# Editing a minibinder against phage shock protein A

The target is phage shock protein A from Bacillales.

Target sequence: MTMYINILKPEELQMTLQQLDAAAQDVINAGQAREEAYGNKADLVKQRTTLKTDVDLTESEAIMNIKGEGKSAYAEMPGGEKVYLTNETAREAYRKMASQEQRKSLALVEADINALEVIYYQASDKWQTVKAASDAIQAKANLQAAMLTFMAKQG

Starting binder sequence: LKALKKEIRYVKKLVRMWASIVEDSGGGDEDAKEILRLALKFLKALRKFYRPMKKMIKMETGEDDDDDEDDEEFEALEKKVLKLLNN

The two are predicted to dock like this:
Amino acid sequence: MTMYINILKPEELQMTLQQLDAAAQDVINAGQAREEAYGNKADLVKQRTTLKTDVDLTESEAIMNIKGEGKSAYAEMPGGEKVYLTNETAREAYRKMASQEQRKSLALVEADINALEVIYYQASDKWQTVKAASDAIQAKANLQAAMLTFMAKQG
Amino acid sequence: LKALKKEIRYVKKLVRMWASIVEDSGGGDEDAKEILRLALKFLKALRKFYRPMKKMIKMETGEDDDDDEDDEEFEALEKKVLKLLNN
Repeated sequence: MTMYINILKPEELQMTLQQLDAAAQDVINAGQAREEAYGNKADLVKQRTTLKTDVDLTESEAIMNIKGEGKSAYAEMPGGEKVYLTNETAREAYRKMASQEQRKSLALVEADINALEVIYYQASDKWQTVKAASDAIQAKANLQAAMLTFMAKQG
Repeated sequence: LKALKKEIRYVKKLVRMWASIVEDSGGGDEDAKEILRLALKFLKALRKFYRPMKKMIKMETGEDDDDDEDDEEFEALEKKVLKLLNN
């Protein structure tokens, strides 16, 4: 058997058929992995929106607890003590303390979203690689078929 | 990786062989021209798959430049083949 017909050897033809089946499954699997990563992000985005609202509402309640005006502004702590909020830095600290639990939860969800975007990117890159491999195998199969037909016409 | 590089070399030889067959026929053998077109398409698909793998090897080993010469050789081959297919 000569080098110029190696692509038409029976074992090569059988390998191409097996590779077509495997490539089709690989493309499906990579696509499902990409879709799963995308769907998981949608759930997290919904949670992020809910948590942003919770932060806003909690901070609004904290602002409504502020008494007095201007430089006399204060808030009463649960024990009855007054905490004076005489400047914007103090008022911001008070709001953030009041919403601390909600802000921690929001930060965790935002970290999870960022991590999931990396997973999606990796799944998308894998899909592109698998698709390119599938295209190469299909091109091989088409060439093999055309060469076999040509040889059959010759005699 | 080595197997892929060897297959690319083999398909280049196959493209050159069919280009010669098409040239010798004077462009009148449409079946040979179709095979040449498919062979070039297969070579291009293999090269597209090979490029990400070479980039990964370069990052780990520092090995460089082999495929730049191969790219120029490929572009010359592709130009010749496309000229034959259009006659």

Every structure here is computed, and every binding outcome is a prediction drawn from those structures rather than a measurement.

## 1. Tryptophan 18 to phenylalanine

Would changing tryptophan 18 to phenylalanine make the binder hold the target differently from its parent, the best design so far?

Prediction: Yes, more weakly. Trp18, on the binder's first helix, rests against target Met147 and Phe150. Phe18 leaves both and touches target Tyr4 instead, suggesting that the larger ring covers this hydrophobic patch better. The starting design remains the parent.

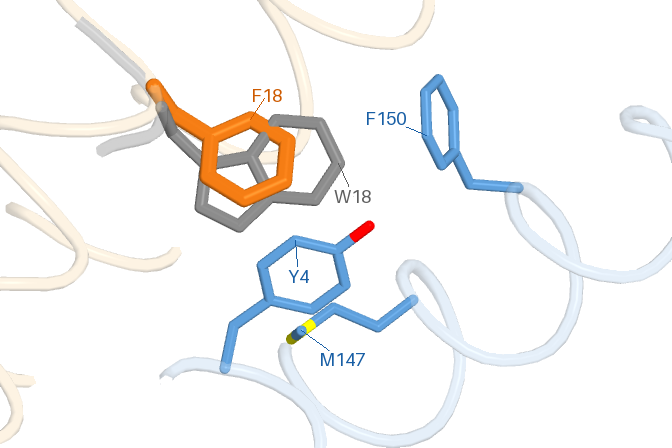
Tryptophan 18 (gray) to phenylalanine (orange), with target Tyr4, Met147 and Phe150 in blue. Throughout, dashed lines are the polar contacts of just the one model drawn; the description keeps to bonds found in a majority of the models.

## 2. Leucine 38 to asparagine

How does leucine 38 to asparagine look for binding?

Prediction: Very poor; binding deteriorates sharply. Leu38, on the binder's second helix, lies against target Asn142 and Leu143. Asparagine yields no reliable bound structure, perhaps because a small polar amide cannot replace leucine's nonpolar bulk. The edit is dropped.

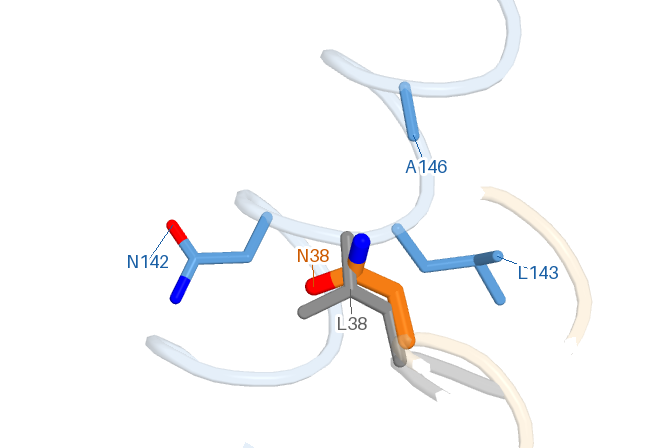
Leucine 38 to asparagine, beside target Asn142, Leu143 and Ala146.

## 3. Phenylalanine 42 to aspartate

Following phenylalanine 42 to aspartate, how does the binder compare with its parent?

Prediction: It binds worse. Phe42, one turn further along, spans target Ala136, Ala139 and Lys140. Asp42 loses Ala136 and forms no salt bridge with the lysine. A short, charged group probably suits this alanine-rich surface poorly, and Phe42 stays.

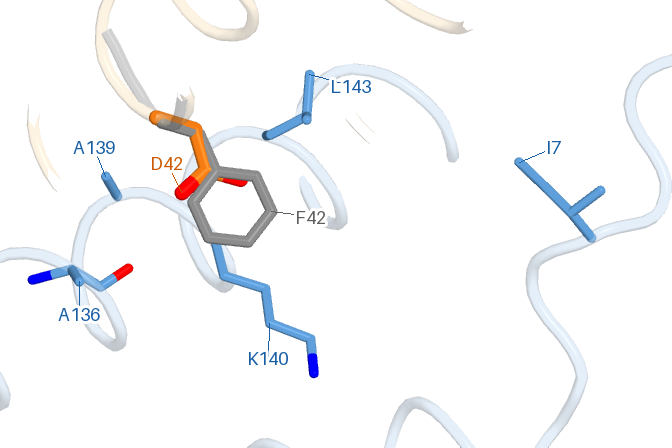
Phenylalanine 42 to aspartate, near target Ala136, Ala139 and Lys140.

## 4. Phenylalanine 42 to tyrosine

Would phenylalanine 42 to tyrosine alter the binder's grip?

Prediction: No, it is essentially unchanged. Tyr42 covers the same target residues, Ala136, Ala139 and Lys140. The ring seems to do the work, with the hydroxyl merely tolerated. The parent stands.

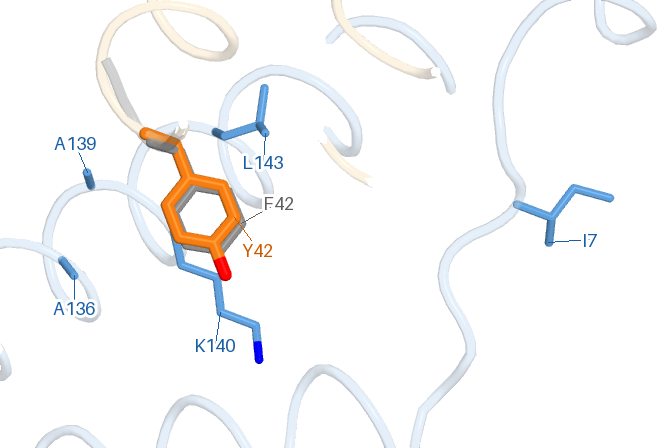
Phenylalanine 42 to tyrosine, near target Ala136, Ala139 and Lys140.

## 5. Tyrosine 10 to isoleucine

What does tyrosine 10 to isoleucine mean for binding?

Prediction: A large loss. From the first helix, Tyr10 hydrogen-bonds to the backbone of target Met3, Tyr4 and Ile7 and leans on Asn6 and Ile7. Ile10 makes no lasting contact, likely lacking the ring's reach and flat face. Tyr10 stays.

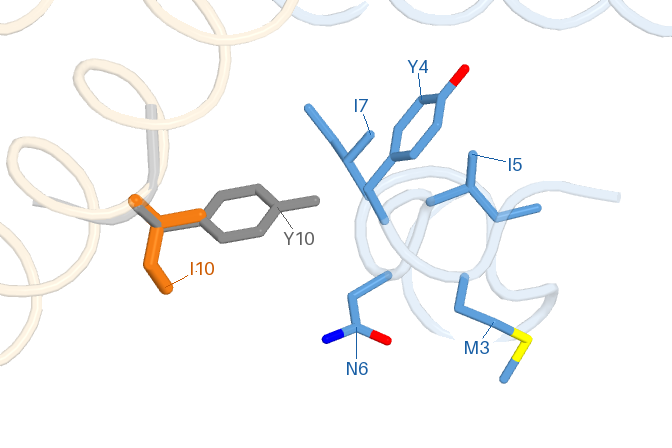
Tyrosine 10 to isoleucine, with target Met3 through Ile7.

## 6. Glutamate 7 to asparagine

After glutamate 7 to asparagine, how does binding compare with the parent's?

Prediction: It is far weaker. Glu7, on the first helix, forms a salt bridge with target Lys140, while neutral Asn7 finds no stable partner. The binder also shifts, separating its Phe42 from target Ala136 and its Phe49 from target Thr129. The charge pair may therefore help position the whole binder, which keeps Glu7.

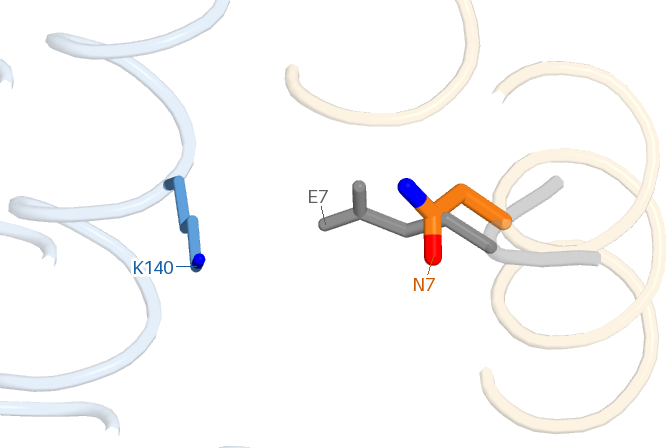
Glutamate 7 to asparagine, beside target Lys140.

## 7. Aspartate 31 to asparagine

Would aspartate 31 to asparagine change how tightly the binder holds on?

Prediction: Yes, it binds much more weakly. Asp31, early in the second helix, touches target Phe150 and pairs with Lys153. With asparagine, the model cannot place the binder with confidence. The two side chains are similar in shape, which points to the lost charge. The edit is discarded.

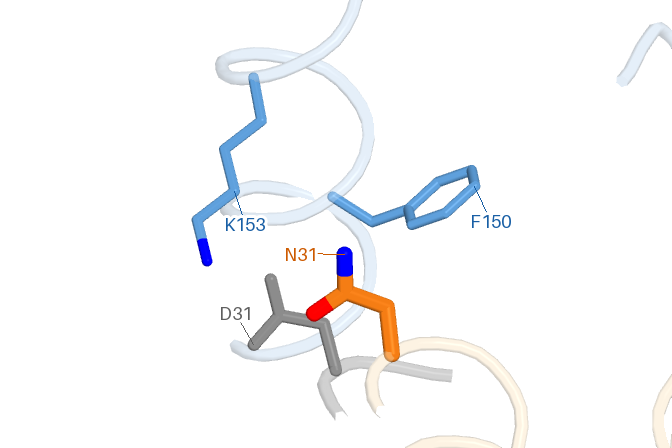
Aspartate 31 to asparagine, with target Phe150 and Lys153.

## 8. Leucine 38 to valine

How does binding fare with leucine 38 to valine?

Prediction: It falls steeply. Where Leu38 meets target Asn142 and Leu143, valine, like asparagine, leaves the docking uncertain. Being nonpolar is apparently not enough. Leucine's length may matter, as may its stronger preference for helices. Leu38 stays.

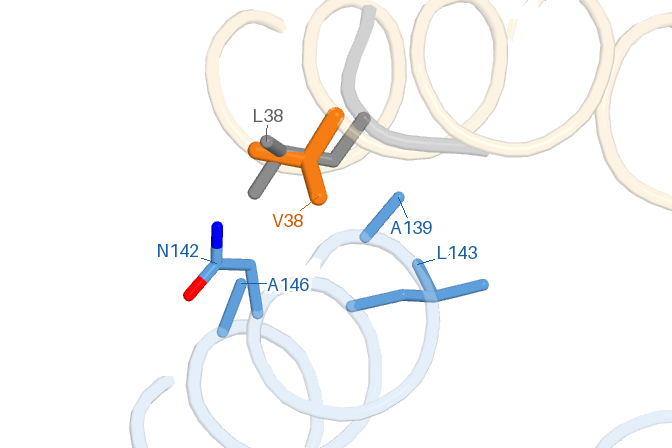
Leucine 38 to valine, near target Asn142, Leu143 and Ala146.

## 9. Phenylalanine 49 to tyrosine

Following phenylalanine 49 to tyrosine, how does the binder measure up to its parent?

Prediction: It binds better. Phe49, on the second helix, sits against target Thr129 and Ala133. Tyr49 keeps both and adds Ala132, while binder Phe42 picks up target Leu143. No new hydrogen bond appears, so the gain plausibly comes from fuller packing. This design becomes the parent.

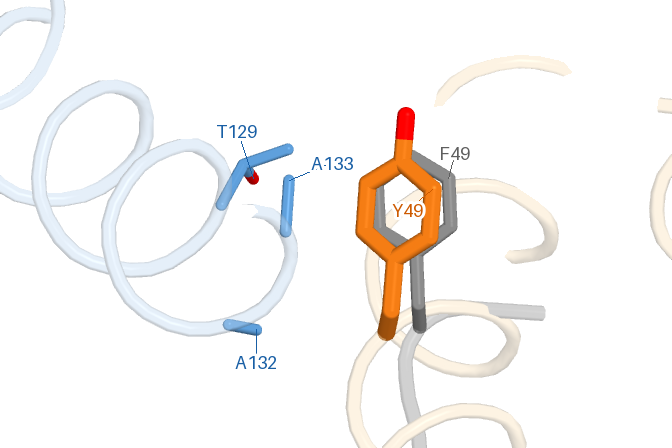
Phenylalanine 49 to tyrosine, with target Thr129, Ala132 and Ala133.

## 10. Leucine 46 to phenylalanine

Would leucine 46 to phenylalanine make a difference to binding?

Prediction: Yes, it becomes far weaker. Leu46, on the second helix, only grazes target Ala136, yet phenylalanine leaves no dependable model of the complex. So light a contact does not explain the loss; the ring may crowd the interface or the binder's own core. Leu46 stays.

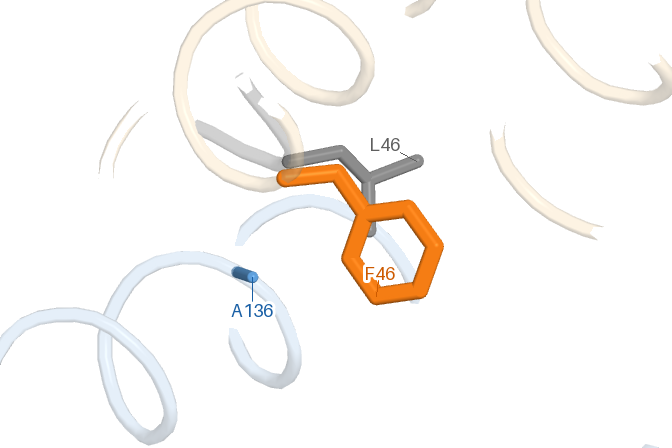
Leucine 46 to phenylalanine, beside target Ala136.

## 11. Glutamate 7 to phenylalanine

What is the outlook for glutamate 7 to phenylalanine?

Prediction: Poor, with a large drop in binding. Phenylalanine cannot make Glu7's salt bridge to target Lys140, and the binder's placement becomes uncertain. A polar and an aromatic replacement both fall short, suggesting that the negative charge matters. The parent is unchanged.

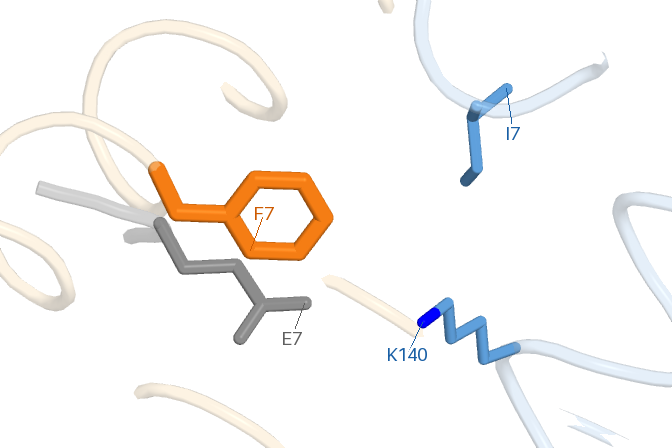
Glutamate 7 to phenylalanine, near target Ile7 and Lys140.

## 12. Tyrosine 10 to phenylalanine

After tyrosine 10 to phenylalanine, how does the binder compare with its parent?

Prediction: It binds comparably. In this parent, Tyr10 hydrogen-bonds to the backbone of target Met3 and Ile7 and touches Met3, Asn6 and Ile7. Phe10 gives up those bonds but nestles against Met3, Tyr4 and Ile7. Given the isoleucine result, the ring appears more important than the hydroxyl. Tyr10 is retained.

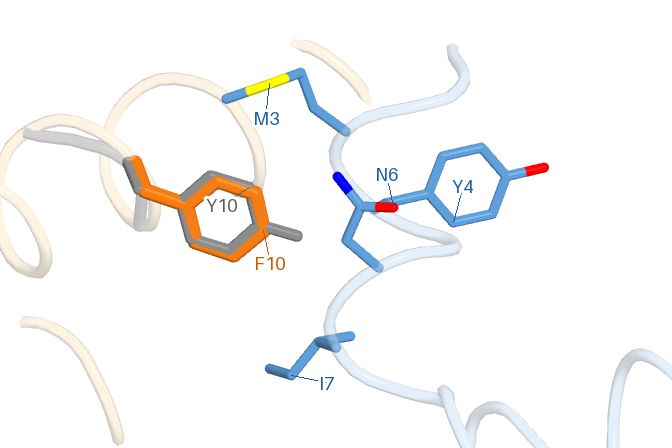
Tyrosine 10 to phenylalanine, with target Met3, Tyr4, Asn6 and Ile7.

## 13. Isoleucine 35 to methionine

Would isoleucine 35 to methionine affect the binder's hold?

Prediction: Yes, it weakens greatly. Ile35, on the second helix, fits against target Ala146, Met147 and Phe150. Met35 misses Phe150, while binder Leu14 parts from target Tyr4 and binder Ala39 from target Leu143. Isoleucine's compact, branched shape probably seats the helices better than a flexible chain, and it stays.

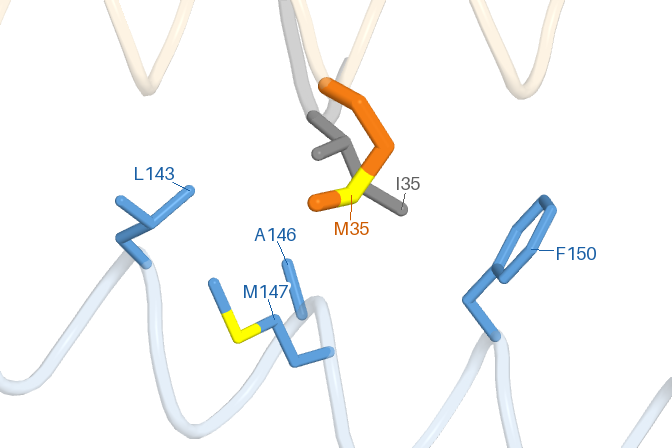
Isoleucine 35 to methionine, among target Leu143, Ala146, Met147 and Phe150.

## 14. Proline 52 to histidine

How does proline 52 to histidine look for binding?

Prediction: Promising; binding improves. Pro52, late in the second helix, just brushes target Thr129, whereas His52 settles against Gln128 and Thr129. Elsewhere, binder Met53 reaches target Thr129, binder Lys55 forms a salt bridge with target Asp125, and binder Trp18 regains target Met147. Proline disrupts helical hydrogen bonding, so removing it may let this stretch lie closer. This design is the new parent.

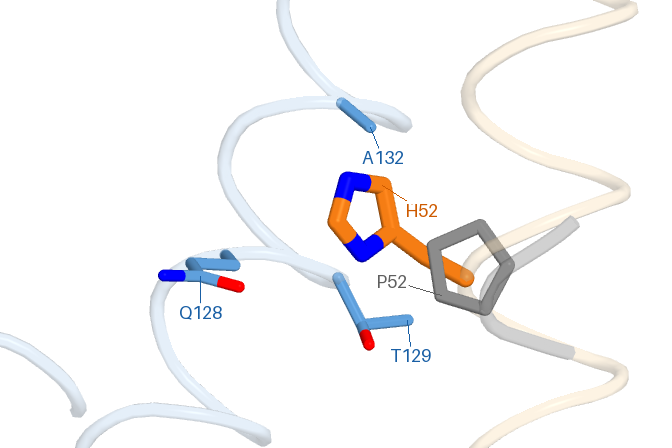
Proline 52 to histidine, with target Gln128, Thr129 and Ala132.

## 15. Histidine 52 to lysine

With histidine 52 to lysine, where does the binder stand against its parent?

Prediction: It binds about equally well. Lys52 keeps histidine's contacts with target Gln128 and Thr129 and adds a hydrogen bond to Gln128, but binder Lys55 loses its bridge to target Asp125. These changes may offset each other, and histidine's ring seems dispensable. His52 stays.

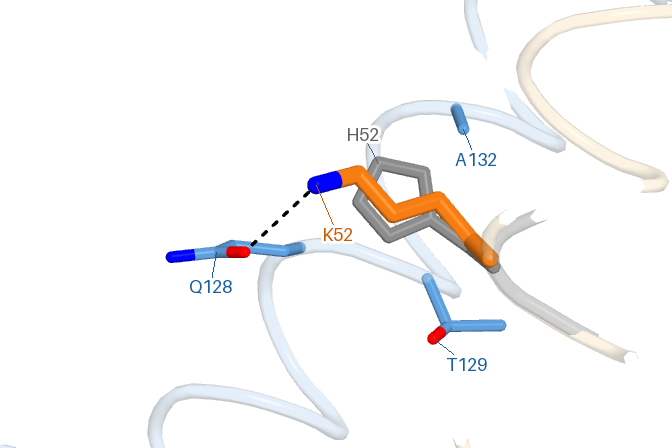
Histidine 52 to lysine, with target Gln128, Thr129 and Ala132.

## 16. Phenylalanine 42 to tyrosine

Would phenylalanine 42 to tyrosine change binding in the current parent?

Prediction: No, essentially not. Both rings contact target Ala136, Ala139, Lys140 and Leu143. Binder Glu7 loses its bridge to target Lys140, and binder Trp18 leaves target Met147. The contacts do not explain why this costs so little when replacing Glu7 costs so much. Phe42 stays.

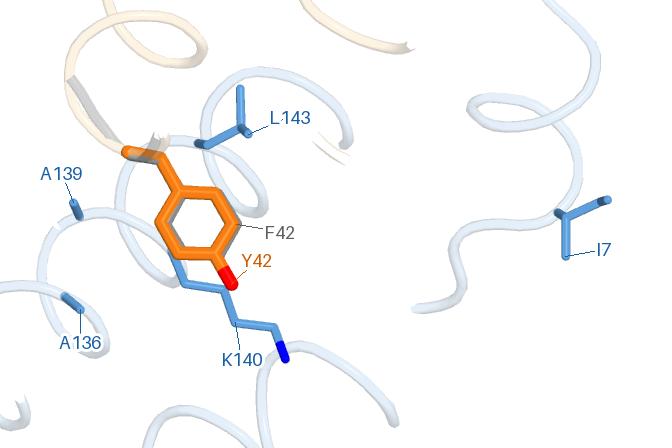
Phenylalanine 42 to tyrosine, near target Ala136, Ala139, Lys140 and Leu143.

## What this target wants from a binder

The best is design 14, carrying phenylalanine 49 to tyrosine and proline 52 to histidine. It is predicted to bind far better than the start, through a confidently modelled interface.

Final binder sequence: LKALKKEIRYVKKLVRMWASIVEDSGGGDEDAKEILRLALKFLKALRKYYRHMKKMIKMETGEDDDDDEDDEEFEALEKKVLKLLNN

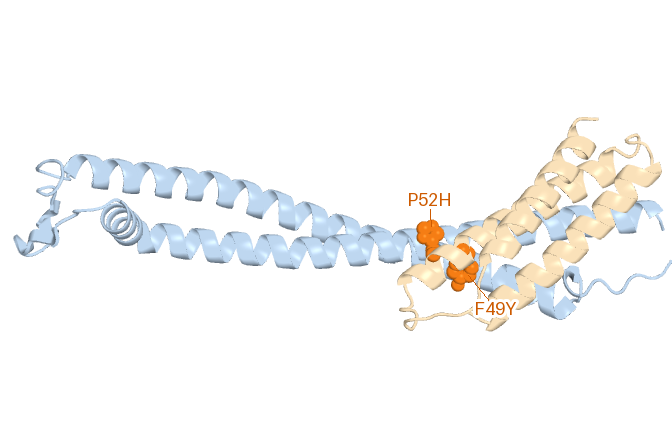
The final complex, with the target pale blue, the binder pale orange and the changed side chains as orange spheres.

The predictions favor a binder helix lying along the target from Asp125 to Lys153, with closely fitted nonpolar side chains: Ile35 against target Ala146, Met147 and Phe150, Leu38 against target Asn142 and Leu143, and phenylalanine or tyrosine at 42 over the alanines. The binder's first helix does best with Trp18 and an aromatic ring at 10, facing the target's N-terminal segment.

They also favor the binder's acidic Glu7 and Asp31, opposite target Lys140 and Lys153. Near target Thr129, they prefer tyrosine at binder position 49 and histidine or lysine at 52.

The computed outcomes argue against neutralizing either acid, shrinking the side chains at 10, 18 or 38, and placing methionine at 35, aspartate at 42, phenylalanine at 46 or proline at 52.